Side-chain substitutions in a nanobody against NusB

The target was the transcription antitermination protein NusB from Alphaproteobacteria.

Target sequence: MVEPKKPFMRKPPPKTGDKKPGDRKANRRGAARLAAVQALYQMDIGGAGIDDTFAEFESHWIGNEVEGDQYLPAEAAFFRDIVSGVVRDQTKLDPLIDEALAKGWPLARIDAIIRAVMRAGAYELEHRKDIPARVVVSEYVDVAHAFVEKDETGMVNAVLDQIARQFRADEFTK

Starting nanobody, numbered sequentially along the chain: QVQLQESGGGLVQPGGSLRLSCAASGTFFIIPRMGWYRQAPGKERELVASITIAKRAKYAESVEGRFTISRDNVKNTLYLQMNSLKPEDTAMYYCRDDFTGSWGQGTQVTVSS

The two are predicted to dock like this:
């Protein structure tokens, strides 16, 4: 017998995965950003070298899903780009972050996980002009939510928004 | 596949102190959010304290001022210092990775004269 049509309850078949409104690629990029921030944090507090860090993180490929959070398979190349790029460019990026922080809040006094988020975000804003600045800022605020509370994510948003306007003034002229 | 192992439970007199530990293994990630939970016989499991990787702590009202949650991010280890213990604190205490939802096996705390 014909069953009633429930169009809103039926999801499009997975065969439209490349057409999903960015949820598969965005989830992989989000997982890679999260992994990169964790890697940068662990290098900062633990002193591990970048090669050992890549070996450990890639061998344990992140993709786990947790309650309320979305872990998806990380894109290894994107992960490596962020981590290596921050390490390479840190002496340029840190002054920009310092400048964006309020007076009396030097980068060295900010918790290392927040510092890692800001470094990764600043790198991506400088290096990945193929990704709109507002998307990058939003993605790193989302990453920060995994680690810290609202007042701290607000700081991430404010700092990265200021850096985005410096690197990408043309995206903000309207 | 995070594995959580609690320790430090035991029998203690009212007014005494205990320090619980929870070692995380099976992951290279430093856990973003962790918590201590407890379950007394016949009661629902309840949050005791939670802490973020940035060491921002929150406490249940019943333990605030008496318990202190802390963590060592290098060792990926969670602690609960419990002071001024009361019989009402008697429960199985569980460590939880609040990010993945993984639970430890629990450690018994019994406060009795």
């Amino acid at each position: 017998m014909v069953e009633p049509k429930k169009p809103f309850m039926r999801k499009p078949p997975p065969k439209t995965g490349d057409k999903k409104p960015g949820d598969r690629k965005a989830n992989r990029r989000g997982a890679a950003r999260l992994a990169a921030v964790q890697a940068l944090y662990q290098m900062d507090i633990g002193g591990a070298g970048i090669d050992d860090t890549f070996a450990e993180f890639e061998s344990h490929w992140i993709g786990n899903e947790v309650e309320g959070d979305q872990y998806l398979p990380a894109e290894a190349a994107f992960f490596r780009d962020i981590v290596s790029g921050v390490v390479r460019d840190q002496t340029k990026l840190d002054p920009l972050i310092d400048e964006a922080l309020a007076k009396g809040w030097p980068l060295a006094r900010i918790d290392a996980i927040i510092r890692a988020v800001m470094r990764a975000g600043a790198y991506e804003l400088e290096h990945r002009k193929d990704i709109p600045a507002r998307v990058v800022v939003s993605e790193y605020v989302d990453v920060a939510h995994a680690f810290v509370e609202k007042d701290e994510t607000g700081m991430v948003n404010a700092v990265l928004d200021q850096i985005a306007r410096q690197f990408r003034a043309d995206e903000f002229t309207k | 596949q995070v594995q959580l192992q609690e320790s430090g439970g035991g029998l203690v007199q009212p007014g005494g102190s205990l320090r619980l530990s929870c070692a995380a293994s099976g992951t290279f990630f430093i856990i973003p959010r962790m918590g201590w939970y407890r379950q007394a016989p016949g009661k629902e499991r309840e949050l005791v304290a939670s802490i973020t990787i940035a060491k921002r702590a929150k406490y249940a009202e019943s333990v605030e001022g008496r318990f202190t949650i802390s963590r060592d991010n290098v060792k990926n280890t969670l602690y609960l210092q419990m002071n001024s213990l009361k019989p009402e604190d008697t429960a199985m205490y569980y460590c939880r990775d609040d990010f993945t939802g993984s639970w430890g096996q629990g450690t018994q705390v019994t406060v009795s004269s």

All structures and binding outcomes here came from computation, and none was measured.

The first design changed the nanobody's CDR1 with F28Y/F29T. Phe28 had rested on the target's Glu56 and His60, and Phe29 on its Gln38 and Phe57. The variant was predicted to underperform the starting nanobody, which remained the working design. Both new residues kept those partners, but the backbone of the nanobody's Ile30 lost its hydrogen bond to the target's Gln38. The smaller, more polar threonine may have supported the loop less well.

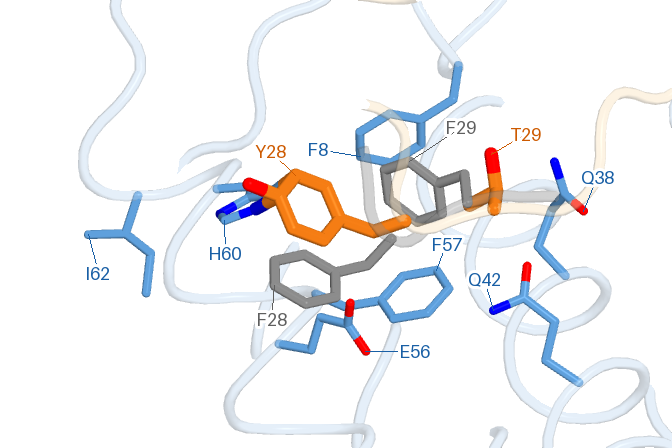
F28Y/F29T near the target's Gln38, Glu56, Phe57 and His60, with old side chains gray, new ones orange and target residues blue. These views use one predicted model apiece and draw its polar contacts as dashes; a bond that most other predictions lack is treated as absent in the text.

F28L/T52Y replaced Phe28 along with Thr52 in CDR2, which lay against the target's Glu149. The pair was predicted to destabilize the complex and was dropped. No reliable binding arrangement emerged, so there were no new contacts to explain the result.

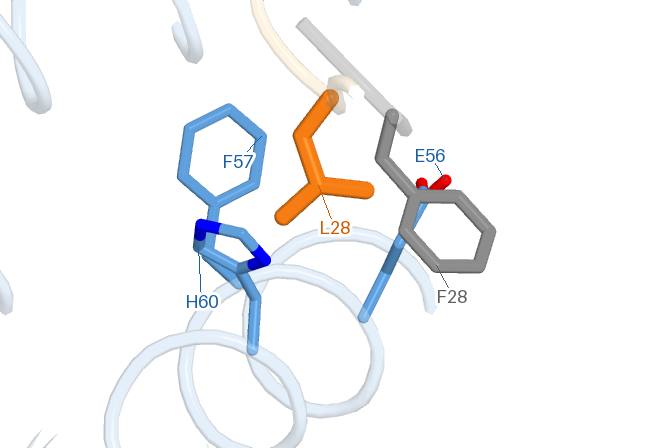
F28L beside the target's Glu56, Phe57 and His60.

R33S/K58S exchanged two positive side chains for serine. Arg33 in CDR1 had hydrogen-bonded to the target backbone at His145, Ala146 and Val148, and both it and Lys58 in CDR2 formed salt bridges with the target's Glu149. The complex was expected to form far less readily, and the pair was discarded. The model could not place the variant with confidence. Serine was probably too short to reach the target backbone from position 33.

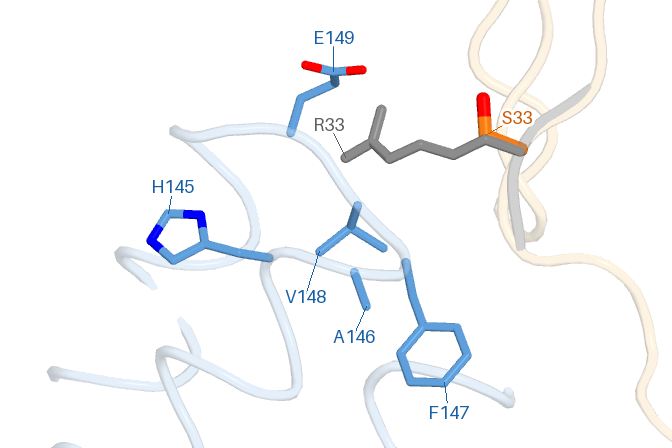
R33S, overlaid on the earlier pose, near target residues His145 to Glu149.

R96K/F99W altered CDR3, where Arg96 had no steady target contact and Phe99 touched the target's Leu34 and Ala146. Predicted binding fell below that of the working design, which was retained. The nanobody shifted, Lys96 stayed uninvolved, and Trp99 additionally reached the target's Phe8 and Arg10. The wider contact brought no net benefit, perhaps because the bulky ring disturbed the fit.

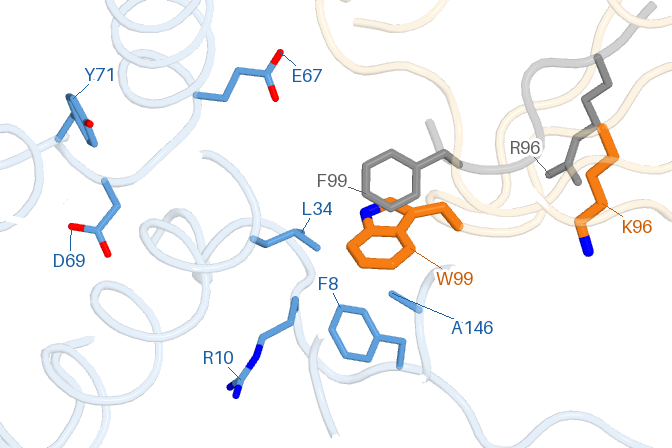
R96K/F99W with the target's Phe8, Arg10, Leu34 and Ala146.

R56Y/F99Y replaced Phe99 and CDR2's Arg56, which formed salt bridges with the target's Asp151 and Glu152. The modelled outcome was a less stable complex, and neither substitution was kept. In a shifted pose, Tyr56 had no lasting partner, Tyr99 touched only the target's Ala146, and the nanobody's Ile30 lost its backbone hydrogen bond to the target's Gln42. Removing a positive charge from beside an acidic patch was a likely cost.

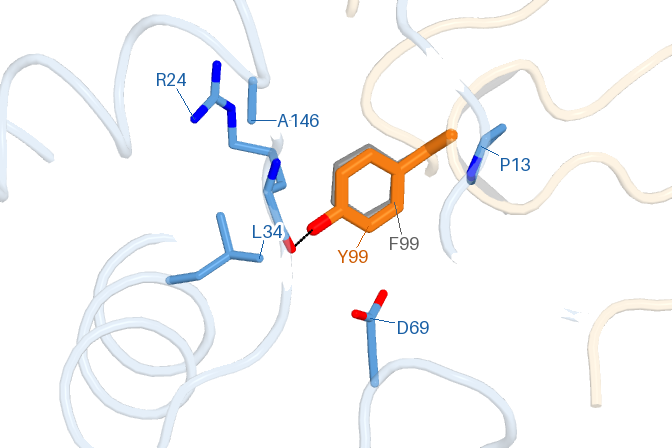
F99Y near the target's Leu34 and Ala146, with the old nanobody overlaid on the new pose.

F29Y/P32G changed two CDR1 residues: Phe29, against the target's Gln38 and Phe57, and Pro32, against its Phe147. The complex was predicted to form less readily, so the working design stood. Gly32 only grazed the target, and Tyr29 moved over to the target's Gln42 and Ile45, while the nanobody's Phe28 and Ile30 lost backbone hydrogen bonds. Trading rigid proline for flexible glycine may have let the loop slip.

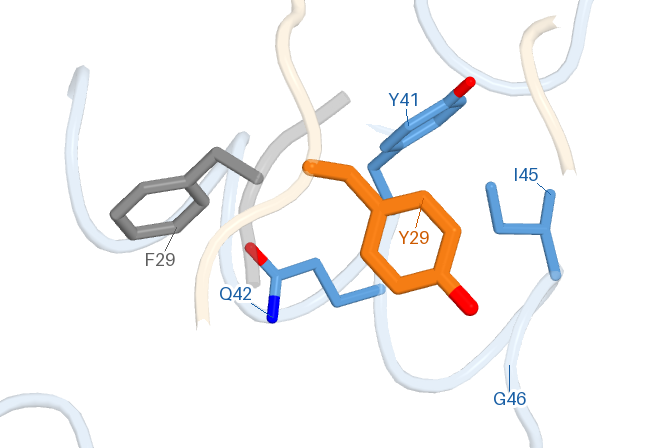
F29Y near the target's Tyr41, Gln42 and Ile45, with the old nanobody overlaid on the new pose.

K58H replaced the CDR2 lysine that formed a salt bridge with the target's Glu149. This variant's computed binding outperformed the working design, and it took over that role. His58 only brushed Glu149, but the pose shifted and the nanobody's Arg56 settled against that glutamate. The shorter side chain may have made room for the arginine, making the original salt bridge dispensable.

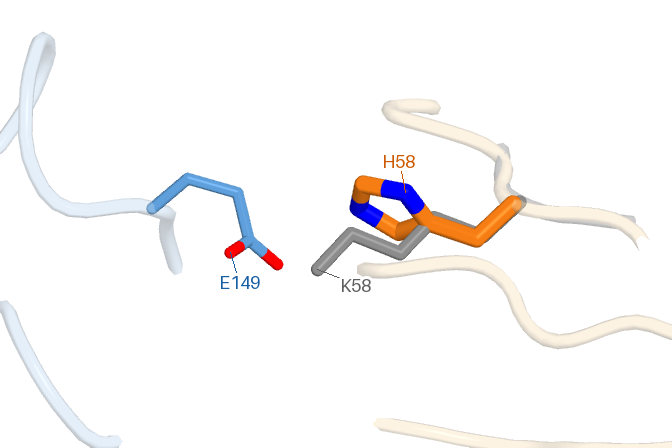
K58H beside the target's Glu149.

R33K kept the positive charge of Arg33, which had bonded to the target backbone at His145, Ala146 and Val148. It was predicted to destabilize the complex and was set aside. Lys33 bonded only to His145, and the nanobody's Ile30 lost its backbone bond to the target's Gln42. Arginine's branched tip can bridge several carbonyls, which lysine apparently could not do here.

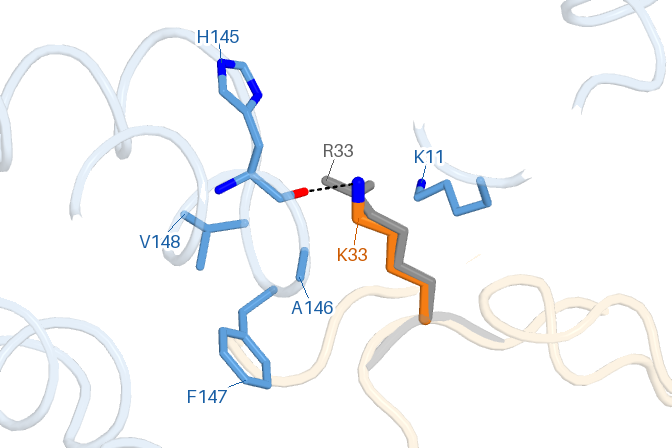
R33K near target residues His145 to Val148, with the old nanobody overlaid on the new pose.

F29Y/P32L replaced Phe29, then touching the target's Gln38, Phe57 and His60, and Pro32, still on its Phe147. With these substitutions the modelled complex formed far less readily, and both were rejected. No dependable pose was found. Leucine may have crowded Phe147 or failed to hold the bend that proline gave the loop.

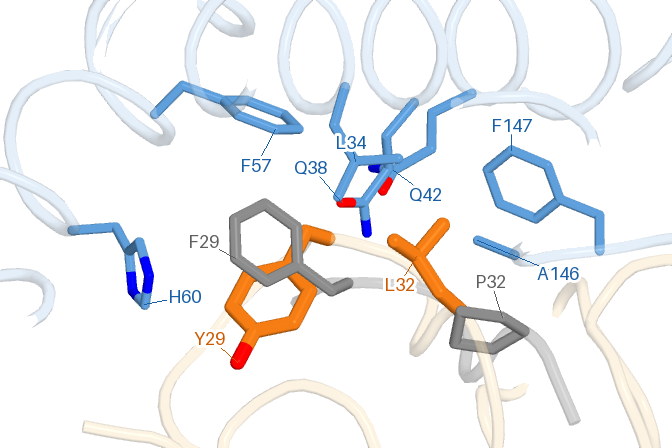
F29Y/P32L near the target's Gln38, Phe57, His60 and Phe147.

I30V/F99Q trimmed Ile30, which lay on the target's Tyr41 and Gln42 and bonded through its backbone to Gln38 and Gln42. It also replaced Phe99, the partner of the target's Leu34 and Ala146. The variant was predicted to bind better and became the working design. Val30 preserved the isoleucine's contacts, while Gln99 barely met the target. The target's Glu149 exchanged its salt bridge with the nanobody's Arg33 for one with Arg56 and gained a hydrogen bond from His58. This rearrangement may have helped, though neither substitution could be credited alone.

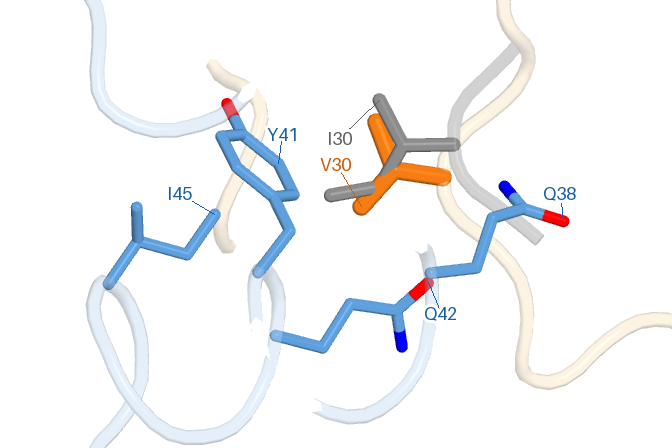
I30V among the target's Gln38, Tyr41, Gln42 and Ile45.

F29Y by itself added a hydroxyl to the ring lying on the target's Gln38 and Phe57. Predicted stability was essentially unchanged, and the substitution was not adopted. Tyr29 touched only Gln38, and its hydroxyl made no hydrogen bond. The site seemed to accept either ring.

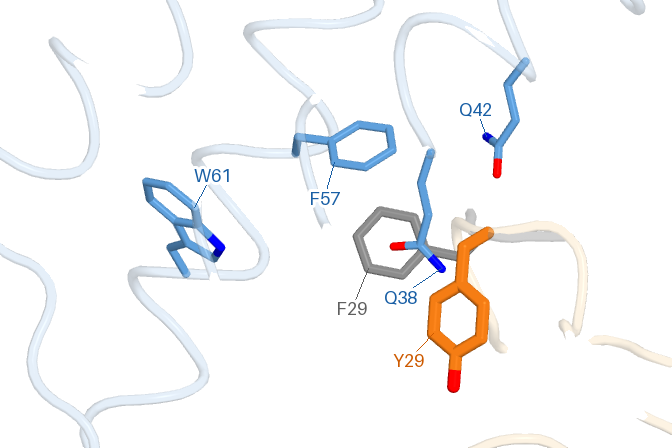
F29Y near the target's Gln38, Gln42, Phe57 and Trp61.

V30E/P32I replaced Val30, seated on the target's Tyr41 and Gln42, and Pro32, seated on its Phe147. The complex was expected to form far less readily, and the pair was abandoned. The variant had no convincing pose. Burying a charge at position 30 could have been costly, and losing proline could again have distorted the loop.

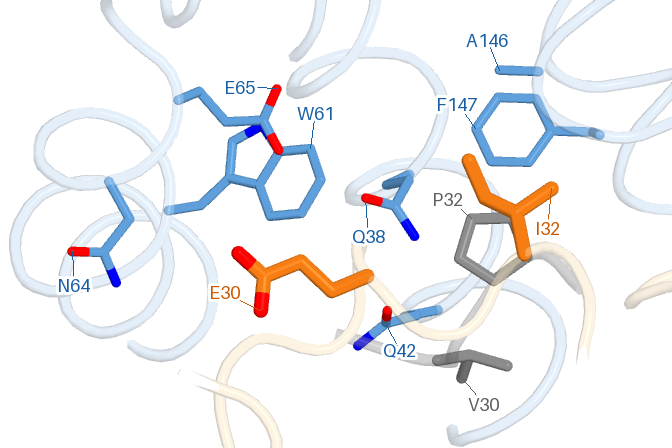
V30E/P32I, overlaid on the earlier pose, near the target's Gln38, Gln42 and Phe147.

F28S/R33G shrank Phe28, then resting on the target's Glu56, and Arg33, which bonded to its backbone around His145. Predicted binding was far below that of the working design, which stayed in place. In a shifted pose, Ser28 gained a hydrogen bond to Glu56, but Gly33 merely grazed the target's Met9. Losing the backbone anchor probably outweighed that gain.

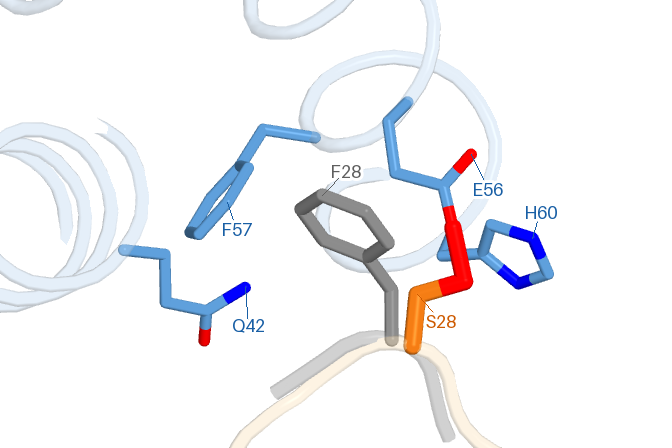
F28S beside the target's Gln42, Glu56, Phe57 and His60.

F29R put a charged side chain where Phe29 met the target's Gln38 and Phe57. It greatly destabilized the modelled complex and was not kept. Arg29 touched the same residues in a shifted pose, and the nanobody's Arg33 regained its salt bridge to the target's Glu149. The contacts did not explain the loss, but partly burying a charge in place of an aromatic ring was a plausible cause.

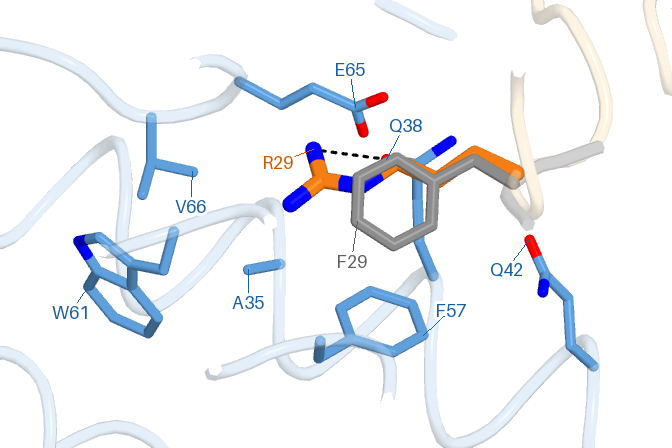
F29R near the target's Ala35, Gln38, Phe57 and Trp61.

F28V/T100E replaced Phe28, whose ring lay on the target's Glu56, and Thr100 in CDR3, which had no steady contact. The complex was predicted to form more readily, and this became the working design. Val28 touched the target's Glu56, Phe57 and His60, while Glu100 still had no stable partner. As the pose shifted, the nanobody's Phe29 reached the target's Ala35, and its framework Asn73 pressed against the target's Tyr41. Compact valine may have seated CDR1 more closely, although an indirect effect of Glu100 remained possible.

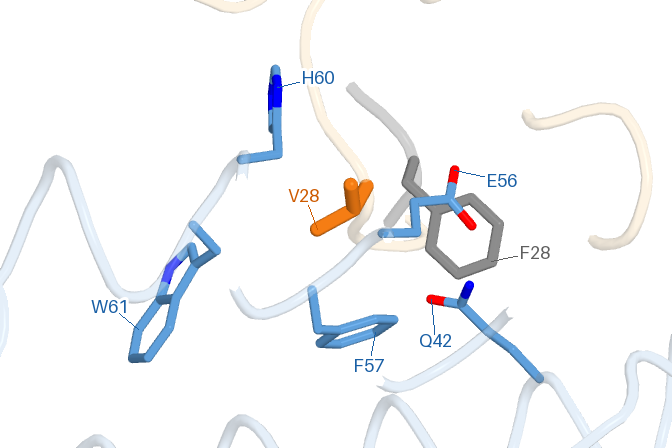
F28V beside the target's Gln42, Glu56, Phe57 and His60.

F29Y/R33K combined two substitutions already tried singly. Phe29 now touched the target's Ala35, Gln38, Phe57 and Trp61, while Arg33 touched its Met9 and bonded to its backbone at His145, Ala146 and Val148. The variant was predicted to outperform the working design and replaced it. The pose moved again, Tyr29 hydrogen-bonded to Trp61, and Lys33 held only His145. Earlier, F29Y had been neutral and R33K unfavorable, so their value apparently depended on context. The reseated loop may have brought Trp61 within the hydroxyl's reach.

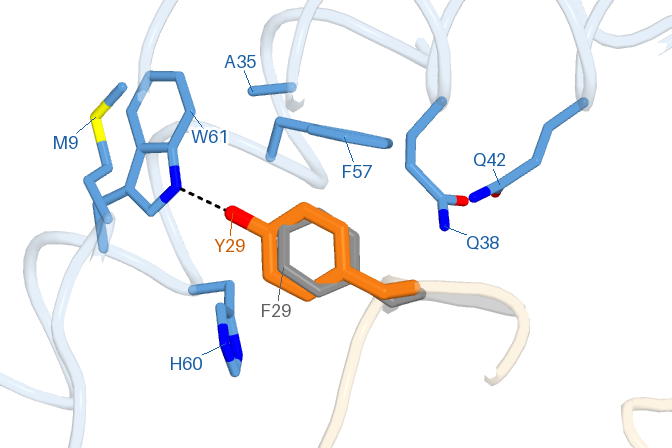
F29Y among the target's Ala35, Gln38, Phe57 and Trp61.

V28F/R56Y replaced Val28, against the target's Glu56, Phe57 and His60, and Arg56, which formed salt bridges with its Glu149, Asp151 and Glu152. The computed outcome was a far less stable complex, and the pair was discarded. No trustworthy pose emerged. Tyrosine could not supply arginine's charge, and the ring at position 28 may no longer have fitted.

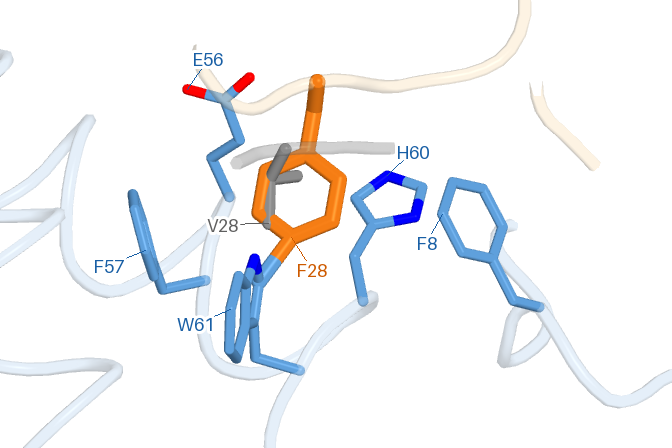
V28F near the target's Glu56, Phe57, His60 and Trp61.

Y29F/Q99F restored two original phenylalanines. Tyr29 had hydrogen-bonded to the target's Trp61, while Gln99 only skimmed its Ala146. The complex was predicted to form far less readily, so the working design was unchanged. Phe29 kept the tyrosine's packing but lost the hydrogen bond, and Phe99 touched the target's Phe8 and Ala146. The nanobody's Val30 regained a backbone bond to the target's Gln42. Either the missing hydroxyl or the ring at position 99 could have caused the loss.

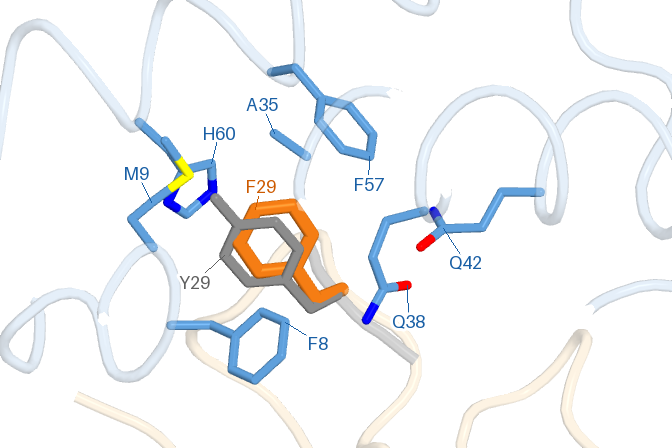
Y29F near the target's Ala35, Gln38 and Phe57.

The best design overall carried F28V/F29Y/I30V/R33K/K58H/F99Q/T100E. It was predicted to bind far better than the starting nanobody, with a confidently modelled interface.

Final sequence: QVQLQESGGGLVQPGGSLRLSCAASGTVYVIPKMGWYRQAPGKERELVASITIAKRAHYAESVEGRFTISRDNVKNTLYLQMNSLKPEDTAMYYCRDDQEGSWGQGTQVTVSS

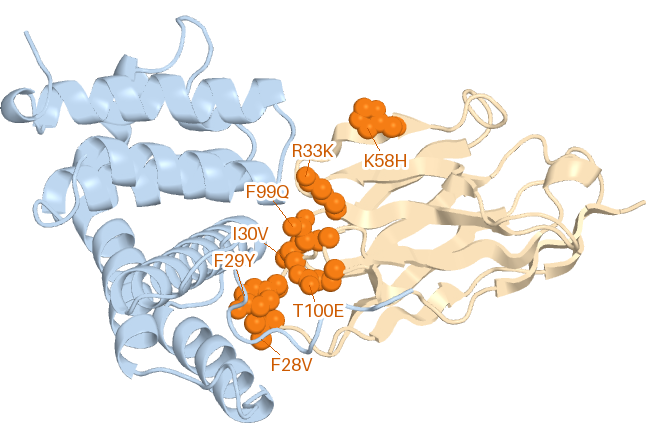
The final complex, with the target pale blue, the nanobody pale orange and side chains differing from the start as orange spheres.

The predictions favored a CDR1 fitted closely to NusB's helices, with its backbone bonded to the target's Gln38 and Gln42. The preferred loop had compact valines at positions 28 and 30, an aromatic ring at 29, ideally a tyrosine able to reach the target's Trp61, and proline at 32 against its Phe147. Position 33 suited a long, positive hydrogen-bond donor facing the target backbone at His145, with arginine or lysine preferred according to context. In CDR2, the models favored Arg56 and His58 beside the target's acidic Glu149, Asp151 and Glu152. The nanobody's Ile53, never varied, supplied hydrophobic contact with the target's Tyr41, Ile113 and Phe147.

The predictions argued against arginine at 29, and against designs with glutamate at 30, no proline at 32, a tiny residue at 33, tyrosine at 56 or a large ring at 99. Most of those warnings came from paired substitutions, so the blame for any one residue remained an inference.